User: The target is a methyltransferase family protein from Actinomycetes: MQHRAAPGFQAAWEVADRIPGWLTEAQARLLWETAEEVPDGGLLLEIGSHQGRSTVVLGALARERDARVVAVDPFVDGRLFGGRPTREKFERHLAEAGLTPTVELLADYSTRARPSWSRPLDHLYIDGKHDYWTLSDDLRWTRHLRDRGPVLVHDCFSSIGVTLGILVHVLFSGRLRYERRAGSLALFRVGRPSLRDRARILGELPWWIRNVAVKVLLRLRLRPVARVLFGHRGPYDPY

The starting minibinder is: GPPGNTPEDRADRAFRRTLKPAVFRALDRARAATRRSLRESTDGEEREALRQLLFLLRSIRRDLAAYPF

The two are predicted to dock like this:
Amino acid sequence: MQHRAAPGFQAAWEVADRIPGWLTEAQARLLWETAEEVPDGGLLLEIGSHQGRSTVVLGALARERDARVVAVDPFVDGRLFGGRPTREKFERHLAEAGLTPTVELLADYSTRARPSWSRPLDHLYIDGKHDYWTLSDDLRWTRHLRDRGPVLVHDCFSSIGVTLGILVHVLFSGRLRYERRAGSLALFRVGRPSLRDRARILGELPWWIRNVAVKVLLRLRLRPVARVLFGHRGPYDPY
Amino acid sequence: GPPGNTPEDRADRAFRRTLKPAVFRALDRARAATRRSLRESTDGEEREALRQLLFLLRSIRRDLAAYPF
């Protein structure tokens, strides 16, 4: 029996689009397309699951491959969308999508789970805390990826902390190549970067400066200026 | 090219040797300025922000130093 046309991305996106979160359709497509590289029986890991918007996209692809997704999220109290209610919504969204058997929840901090991890990964999605130190530690999960293995980092070239972590660890490690982005979702691959790959990172700096400027204008309540000067609409930070 | 010395490897080393010292100089200047501001500050909220900035700059420098030239 031959399967292809699993309706594929569109069906997964219809489910994911109903789940609250910051993932755009273009970003979901980038996650899907990179997840298509995962071999049958492979393993994907997601850091920062929230209500499951991205988890459903990765999980739908993983189900087609008899692969699994490990979702790493502590669901701790004290965050706007964290804690037990968010975990319950996450679990409900997975069940409604038929993905409970496909997704393995690791209810812990990524920084605590990482030191004892030993399973090879085929795909890595990083959407945890947006500070420099957490991002720096989360990038160490890439040691479990194969050569050319994809790692996607959300809020890159928008967040100050995440972007600083990328500038330090990707430009100078010699182990990751920047490929492209969808909004603030950036795709890297394990491997020695060329000068062109490094120049591509540096070429994103005007975009990052634009995003920082928009954030400042929004904090000063100058949304009309953000719209006129940068084409940014709405009350939310660029993503 | 031979392993470890392909044109890509040579370009990578040249990139790091050019950029890394410039970043170290900028970080050292920023750390010195932050320490100076902290010595001069009397506002508790400002002092805490300056301590956090100093910690960030020290962390970045430490991480950058761990990568070879």
């Amino acid at each position: 029996m031959q399967h292809r046309a699993a309706p594929g991305f569109q069906a997964a996106w219809e489910v994911a689009d109903r789940i609250p979160g910051w993932l755009t359709e273009a970003q979901a497509r980038l996650l899907w397309e990179t997840a298509e590289e995962v071999p049958d029986g492979g393993l994907l890991l997601e850091i920062g699951s929230h209500q499951g918007r991205s988890t459903v996209v990765l999980g739908a692809l993983a189900r087609e491959r008899d692969a699994r997704v490990v979702a790493v999220d502590p669901f701790v109290d004290g965050r706007l969308f964290g804690g037990r209610p968010t975990r319950e919504k996450f679990e409900r969204h997975l069940a409604e999508a038929g993905l409970t058997p496909t997704v393995e929840l690791l209810a812990d901090y990524s920084t605590r789970a990482r030191p004892s991890w030993s399973r090879p990964l085929d795909h890595l999605y990083i959407d945890g805390k947006h500070d420099y130190w957490t991002l720096s530690d989360d990038l160490r999960w890439t040691r479990h990826l194969r050569d050319r293995g994809p790692v996607l980092v959300h809020d890159c070239f928008s967040s100050i902390g995440v972007t600083l972590g990328i500038l330090v660890h990707v430009l100078f490690s010699g182990r990751l190549r920047y490929e492209r982005r969808a909004g603030s979702l950036a795709l890297f691959r394990v491997g020695r970067p060329s000068l062109r790959d490094r120049a591509r990172i540096l070429g994103e700096l005007p975009w990052w400066i634009r995003n920082v400027a928009v954030k400042v204008l929004l904090r000063l309540r100058l949304r009309p200026v953000a719209r006129v000067l940068f084409g940014h609409r709405g009350p939310y930070d660029p993503y | 090219g031979p392993p470890g010395n392909t044109p890509e490897d040579r370009a990578d080393r040249a990139f790091r040797r050019t950029l890394k010292p410039a970043v170290f100089r900028a970080l050292d200047r920023a750390r010195a300025a932050t320490r100076r501001s902290l010595r001069e500050s009397t506002d508790g909220e400002e002092r805490e922000a300056l301590r956090q900035l100093l910690f960030l700059l020290r962390s970045i420098r430490r991480d950058l130093a761990a990568y070879p030239f």

Where do they meet?

Advisor: All structures and outcomes here come from computation, with nothing measured. The binder's first helix lies against target L171, F172 and L195 and forms salt bridges with R192 and R198. Its second helix covers target Y132 and W133 and reaches H169 and F172. In the following loop, binder Y67 rests on target V168, H169, F172 and S173.

User: What do K20E and D63M do to the starting design?

Advisor: The modelled interface deteriorates sharply. Originally, binder K20 lies against target F172, while binder D63 hydrogen-bonds to target Y132 and touches H169. The variant cannot be placed reliably, so its contacts are unknown. The start remains the current lead.

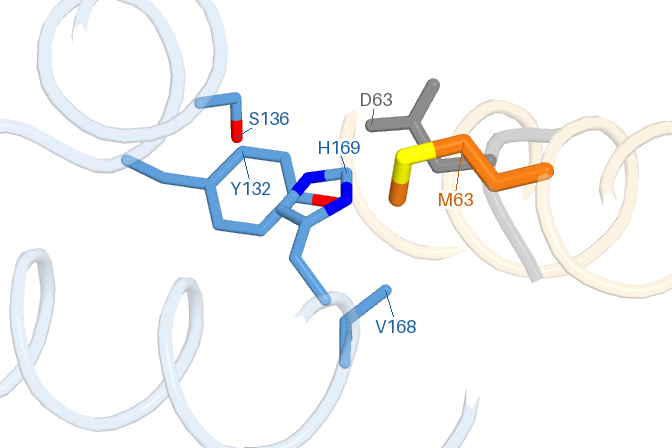
D63M overlaid on the earlier pose, with the old side chain gray, the new one orange, and target Y132 and H169 among the residues in blue. Throughout, dashed lines are the polar contacts of just the one model drawn; a bond that most other predictions lack is treated as absent in the text.

User: What about D12Q with Y67V?

Advisor: This pair is predicted to bind far more weakly and is dropped. No dependable pose emerges, but glutamine lacks the charge that pairs binder D12 with target R192 and R198, and valine lacks Y67's ring and its hydrogen bond to target H169. Either loss could matter.

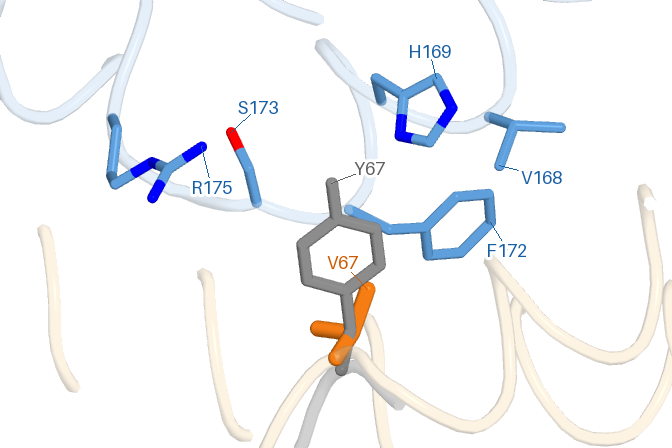
Y67V overlaid on the earlier pose, beside target V168, H169, F172 and S173.

User: And G1S with I60M?

Advisor: The modelled interface improves, making this the current lead. Binder position 1 has no stable target contact either way. On the second helix, I60 touches only target Y132, whereas M60 also reaches L164 and V168. The longer, flexible side chain plausibly fills this hydrophobic patch, though the trial does not isolate it.

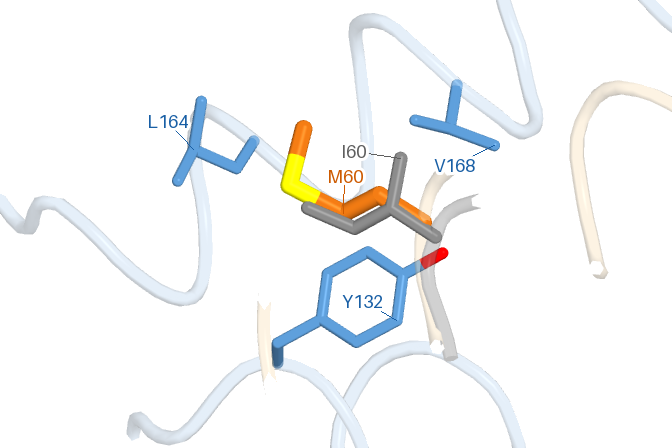
I60M with target Y132, L164 and V168.

User: How do L56I and Y67L fare?

Advisor: Predicted binding is much weaker, so neither stays. Binder position 56, on the second helix, keeps target W133 but loses Y132. Leucine at 67 retains only target F172, giving up the H169 hydrogen bond. Hydrophobicity alone seems insufficient without the shape to match.

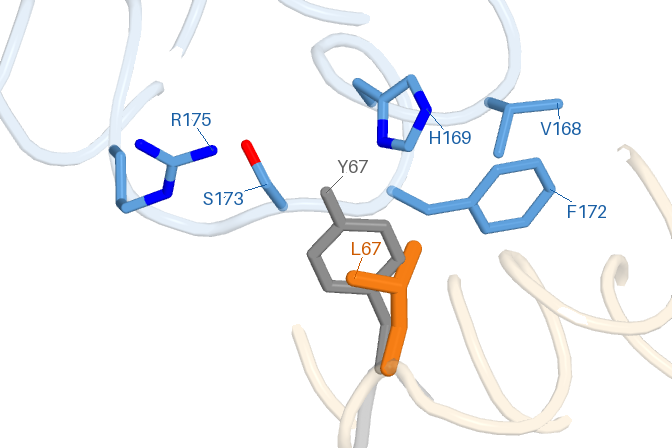
Y67L with target V168, H169, F172 and S173.

User: What happens with T18V and F69D?

Advisor: The modelled interface is essentially unchanged, and the current lead stands. Binder position 18, in the first helix, makes no lasting contact before or after. Terminal F69 only grazes target F172, so aspartate has little contact to lose.

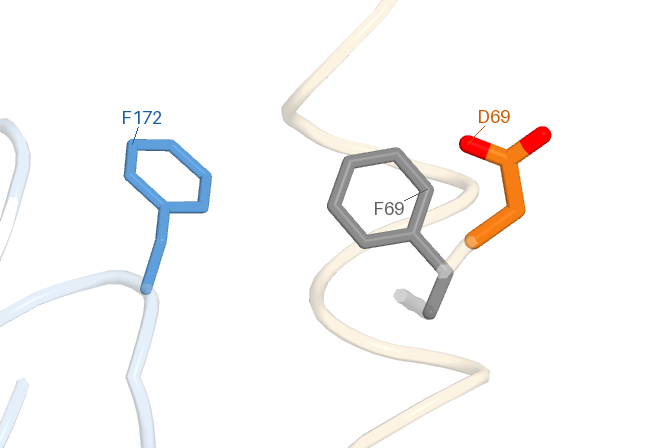
F69D near target F172.

User: And R16Y with K20F?

Advisor: The design is predicted to bind far more weakly and is set aside. On the first helix, R16 lies against target R198 despite their like charges, and K20 against target F172. With both aromatic, no trustworthy pose is found, leaving the cause open.

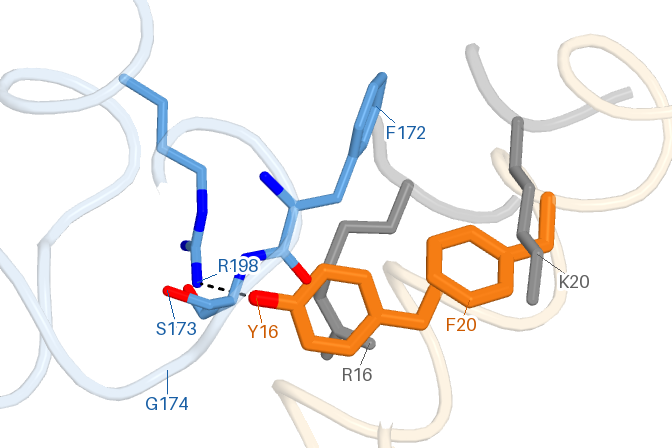
R16Y and K20F with target F172, S173 and R198.

User: What do P21A and R35E bring?

Advisor: Tighter predicted binding, and both join the current lead. Neither first-helix position contacts the target steadily, before or after, so contacts do not explain the gain. Replacing proline may stabilize the helix, but that is an inference, and the charge reversal could contribute.

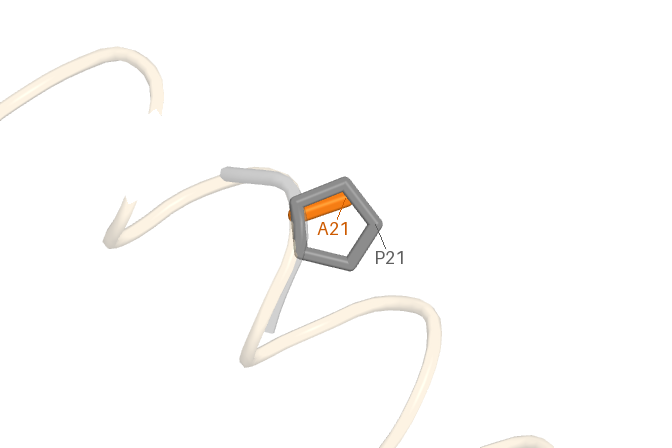
P21A, with no target residue close enough to draw.

User: How about E45Q and S59T?

Advisor: Predicted binding holds level, so the pair is not adopted. Both sit on the binder's second helix, where position 45 has no steady target contact. S59 touches target Y132 and W133 and hydrogen-bonds to the latter, while T59 keeps only Y132. That bond appears dispensable.

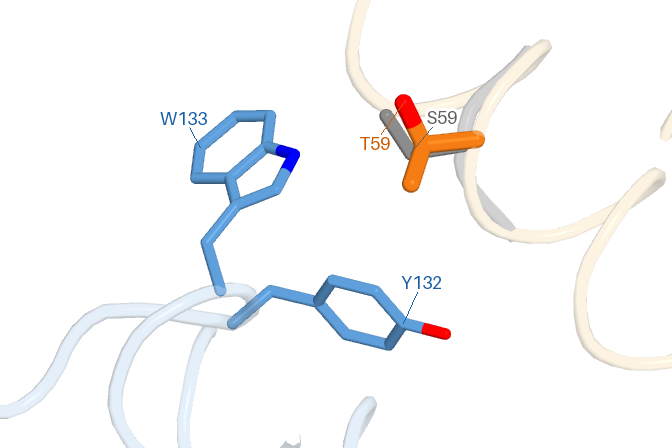
S59T with target Y132 and W133.

User: What follows from A11M and M60Y?

Advisor: A large deterioration of the modelled interface, and both are discarded. On the first helix, M11 turns a glancing contact with target L195 into a fuller one. Binder Y60 keeps target Y132 and L164 but loses V168, which binder Y67 picks up. A rigid ring may fit this patch less well than methionine, although A11M could share the blame.

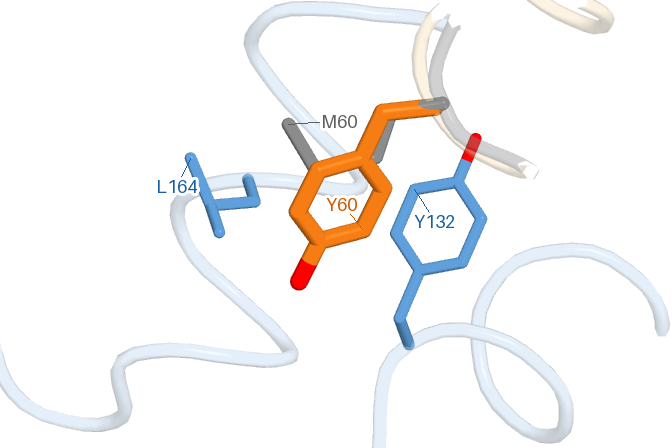
M60Y by target Y132 and L164, with the old binder overlaid on the new pose.

User: And F55L with Y67F?

Advisor: This variant is predicted to bind more weakly and is not kept. On the second helix, L55 still meets target W133, though without an aromatic ring. Binder F67 stays against target H169 and F172 but loses the hydrogen bonds to H169's side chain and backbone, suggesting that tyrosine's hydroxyl matters.

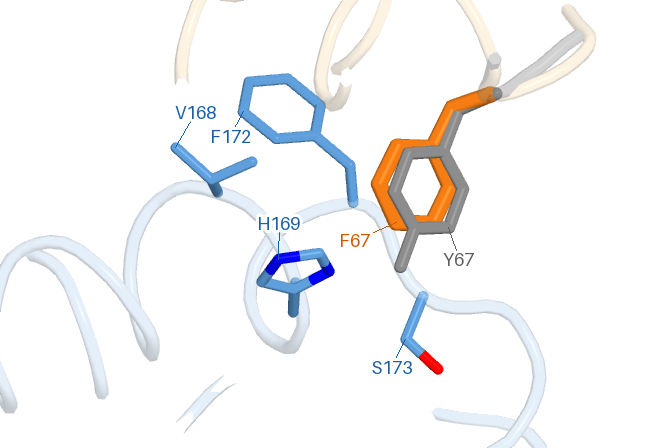
Y67F with target V168, H169, F172 and S173.

User: What about R16D and D63E?

Advisor: The modelled interface deteriorates greatly, leaving the current lead in place. Binder R16 touches target F172 and R198, and binder D63 hydrogen-bonds to target Y132. Aspartate might seem a natural partner for R198, and glutamate preserves D63's charge, yet the variant has no reliable pose from which to read a cause.

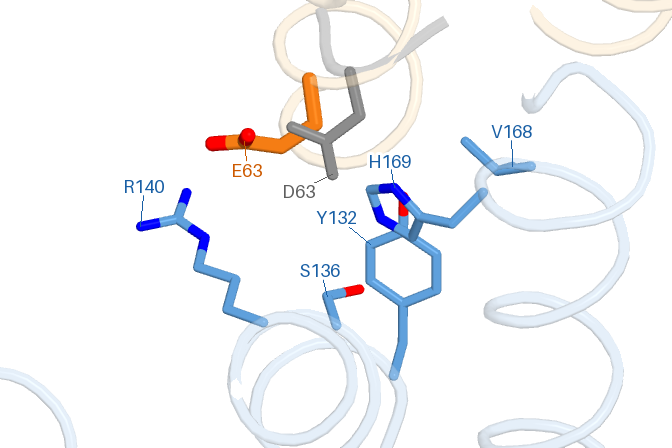
D63E overlaid on the earlier pose, near target Y132, R140 and H169.

User: What if S59T and F69D come together?

Advisor: The design is predicted to bind more tightly and becomes the current lead. Binder T59 again keeps target Y132 and loses W133, while position 69 has no stable contact either way. Each mutation appeared earlier in a neutral pair, and the contacts do not account for this gain.

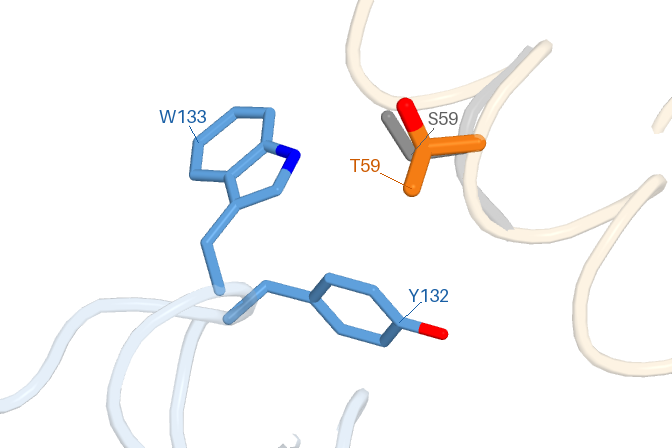
S59T beside target Y132 and W133.

User: How does the trial of L19M and L64F go?

Advisor: Predicted binding weakens greatly, so both leucines stay. On the first helix, L19 spans target L171, F172 and L202, whereas M19 meets only F172. Second-helix position 64 touches F172 with either residue. Elsewhere, binder R16 gains target F172 and binder Y67 loses target S173. Reduced packing at 19 or extra bulk at 64 may be responsible.

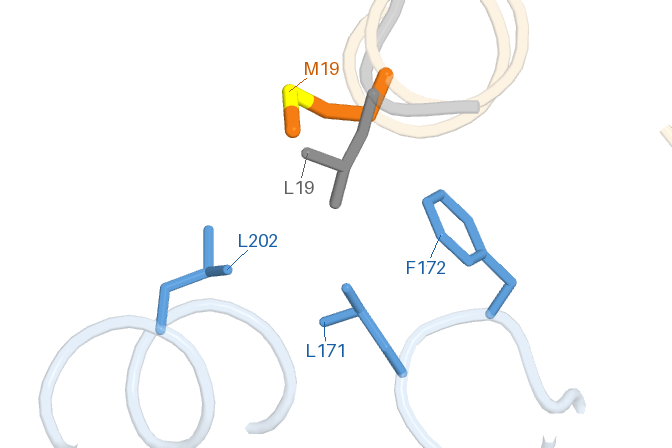
L19M with target L171, F172 and L202.

User: And R16Y with Y67H?

Advisor: The modelled interface deteriorates severely, and the pair is rejected. Binder Y16 removes the like-charge pairing with target R198 and hydrogen-bonds to F172's backbone. Binder H67 still bonds to target H169, but its backbone bond moves to V168 and it loses S173. Binder T59 also loses target Y132. New hydrogen bonds apparently need not mean a better overall fit.

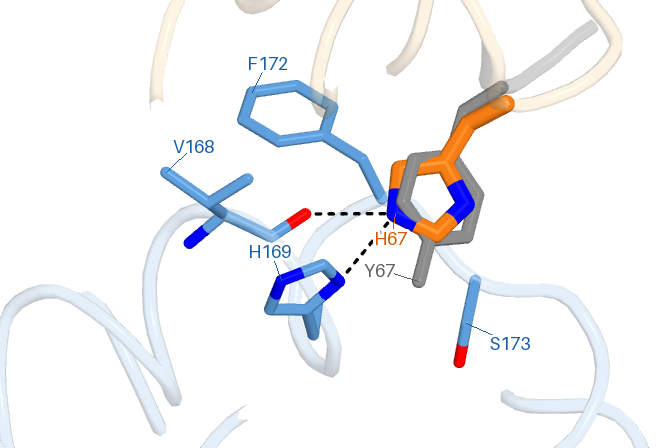
Y67H with target V168, H169, F172 and S173.

User: What do D12M and M60V do?

Advisor: They are predicted to weaken binding substantially and are not carried forward. Binder M12 touches target S194, L195 and R198 but forfeits the R198 salt bridge. The shorter V60 keeps target Y132 and loses L164 and V168. Binder L56, T59 and D63 gain contacts, while R16 loses target R198 and Y67 its bond to target H169's backbone. The added packing seemingly cannot offset these losses.

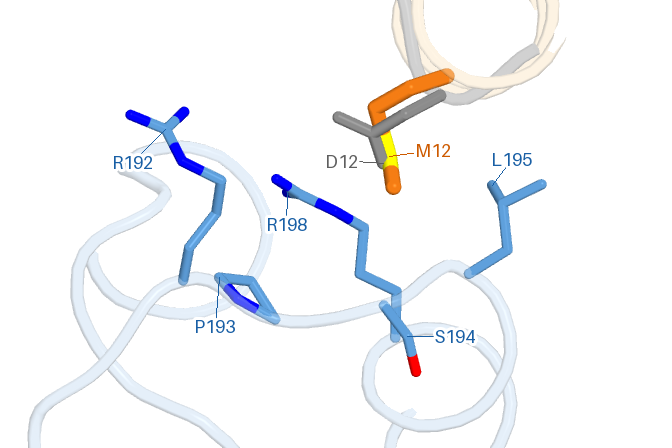
D12M with target R192, S194, L195 and R198.

User: And D12V with L19I?

Advisor: Much weaker binding is predicted, so the current lead stands. Binder V12 rests on target L195 and R198 without a salt bridge. Binder I19 keeps target F172 and L202 but loses L171, and binder D63 gains packing against target Y132. The lost charge could matter, as could placing two beta-branched residues in a helix.

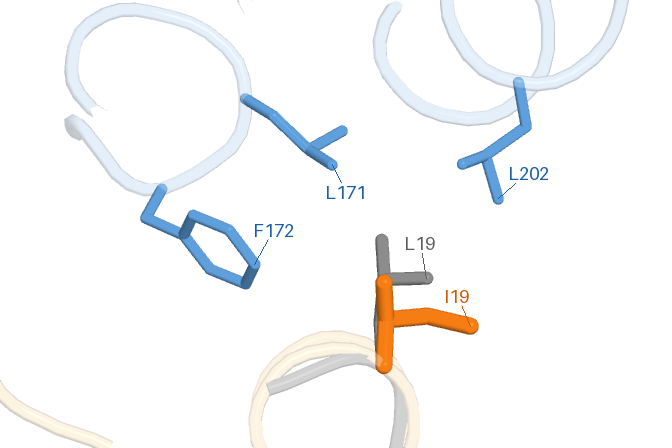
L19I by target L171, F172 and L202, with the old binder overlaid on the new pose.

User: Which design is best overall?

Advisor: It carries G1S, P21A, R35E, S59T, I60M and F69D, has a confidently modelled interface, and is predicted to bind far more tightly than the start. Its sequence is: SPPGNTPEDRADRAFRRTLKAAVFRALDRARAATERSLRESTDGEEREALRQLLFLLRTMRRDLAAYPD

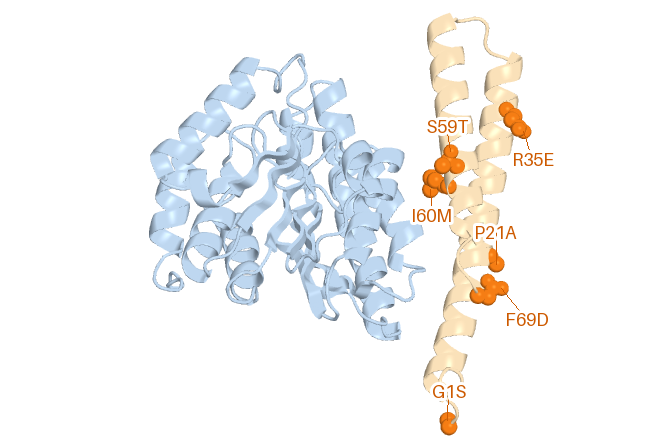
The final complex, with the target pale blue, the binder pale orange and the changed side chains as orange spheres.

User: What does this target want from a binder?

Advisor: The predictions favor closely fitted hydrophobic side chains bordered by polar anchors, though paired mutations make individual roles inferential. At binder position 60, they favor flexible methionine reaching target Y132, L164 and V168. At 19, they favor leucine spanning target L171, F172 and L202. At 67, tyrosine supplies both a ring against target F172 and hydrogen bonds to H169.

Binder D9 and D12 pair with target R192 and R198, and binder D63 hydrogen-bonds to target Y132 and H169. Binder F15, F55, L56 and L64 complete the hydrophobic surface, with the long side chains of R16 and K20 lying against target R198 and F172. Away from the interface, removing a helical proline may help.

The predictions argue against neutralizing D12, replacing Y67 or D63, or putting a short or aromatic residue at 60. Acidic or aromatic replacements at 16 and 20 also appear only in poorer designs, as do seemingly conservative swaps of the interface leucines.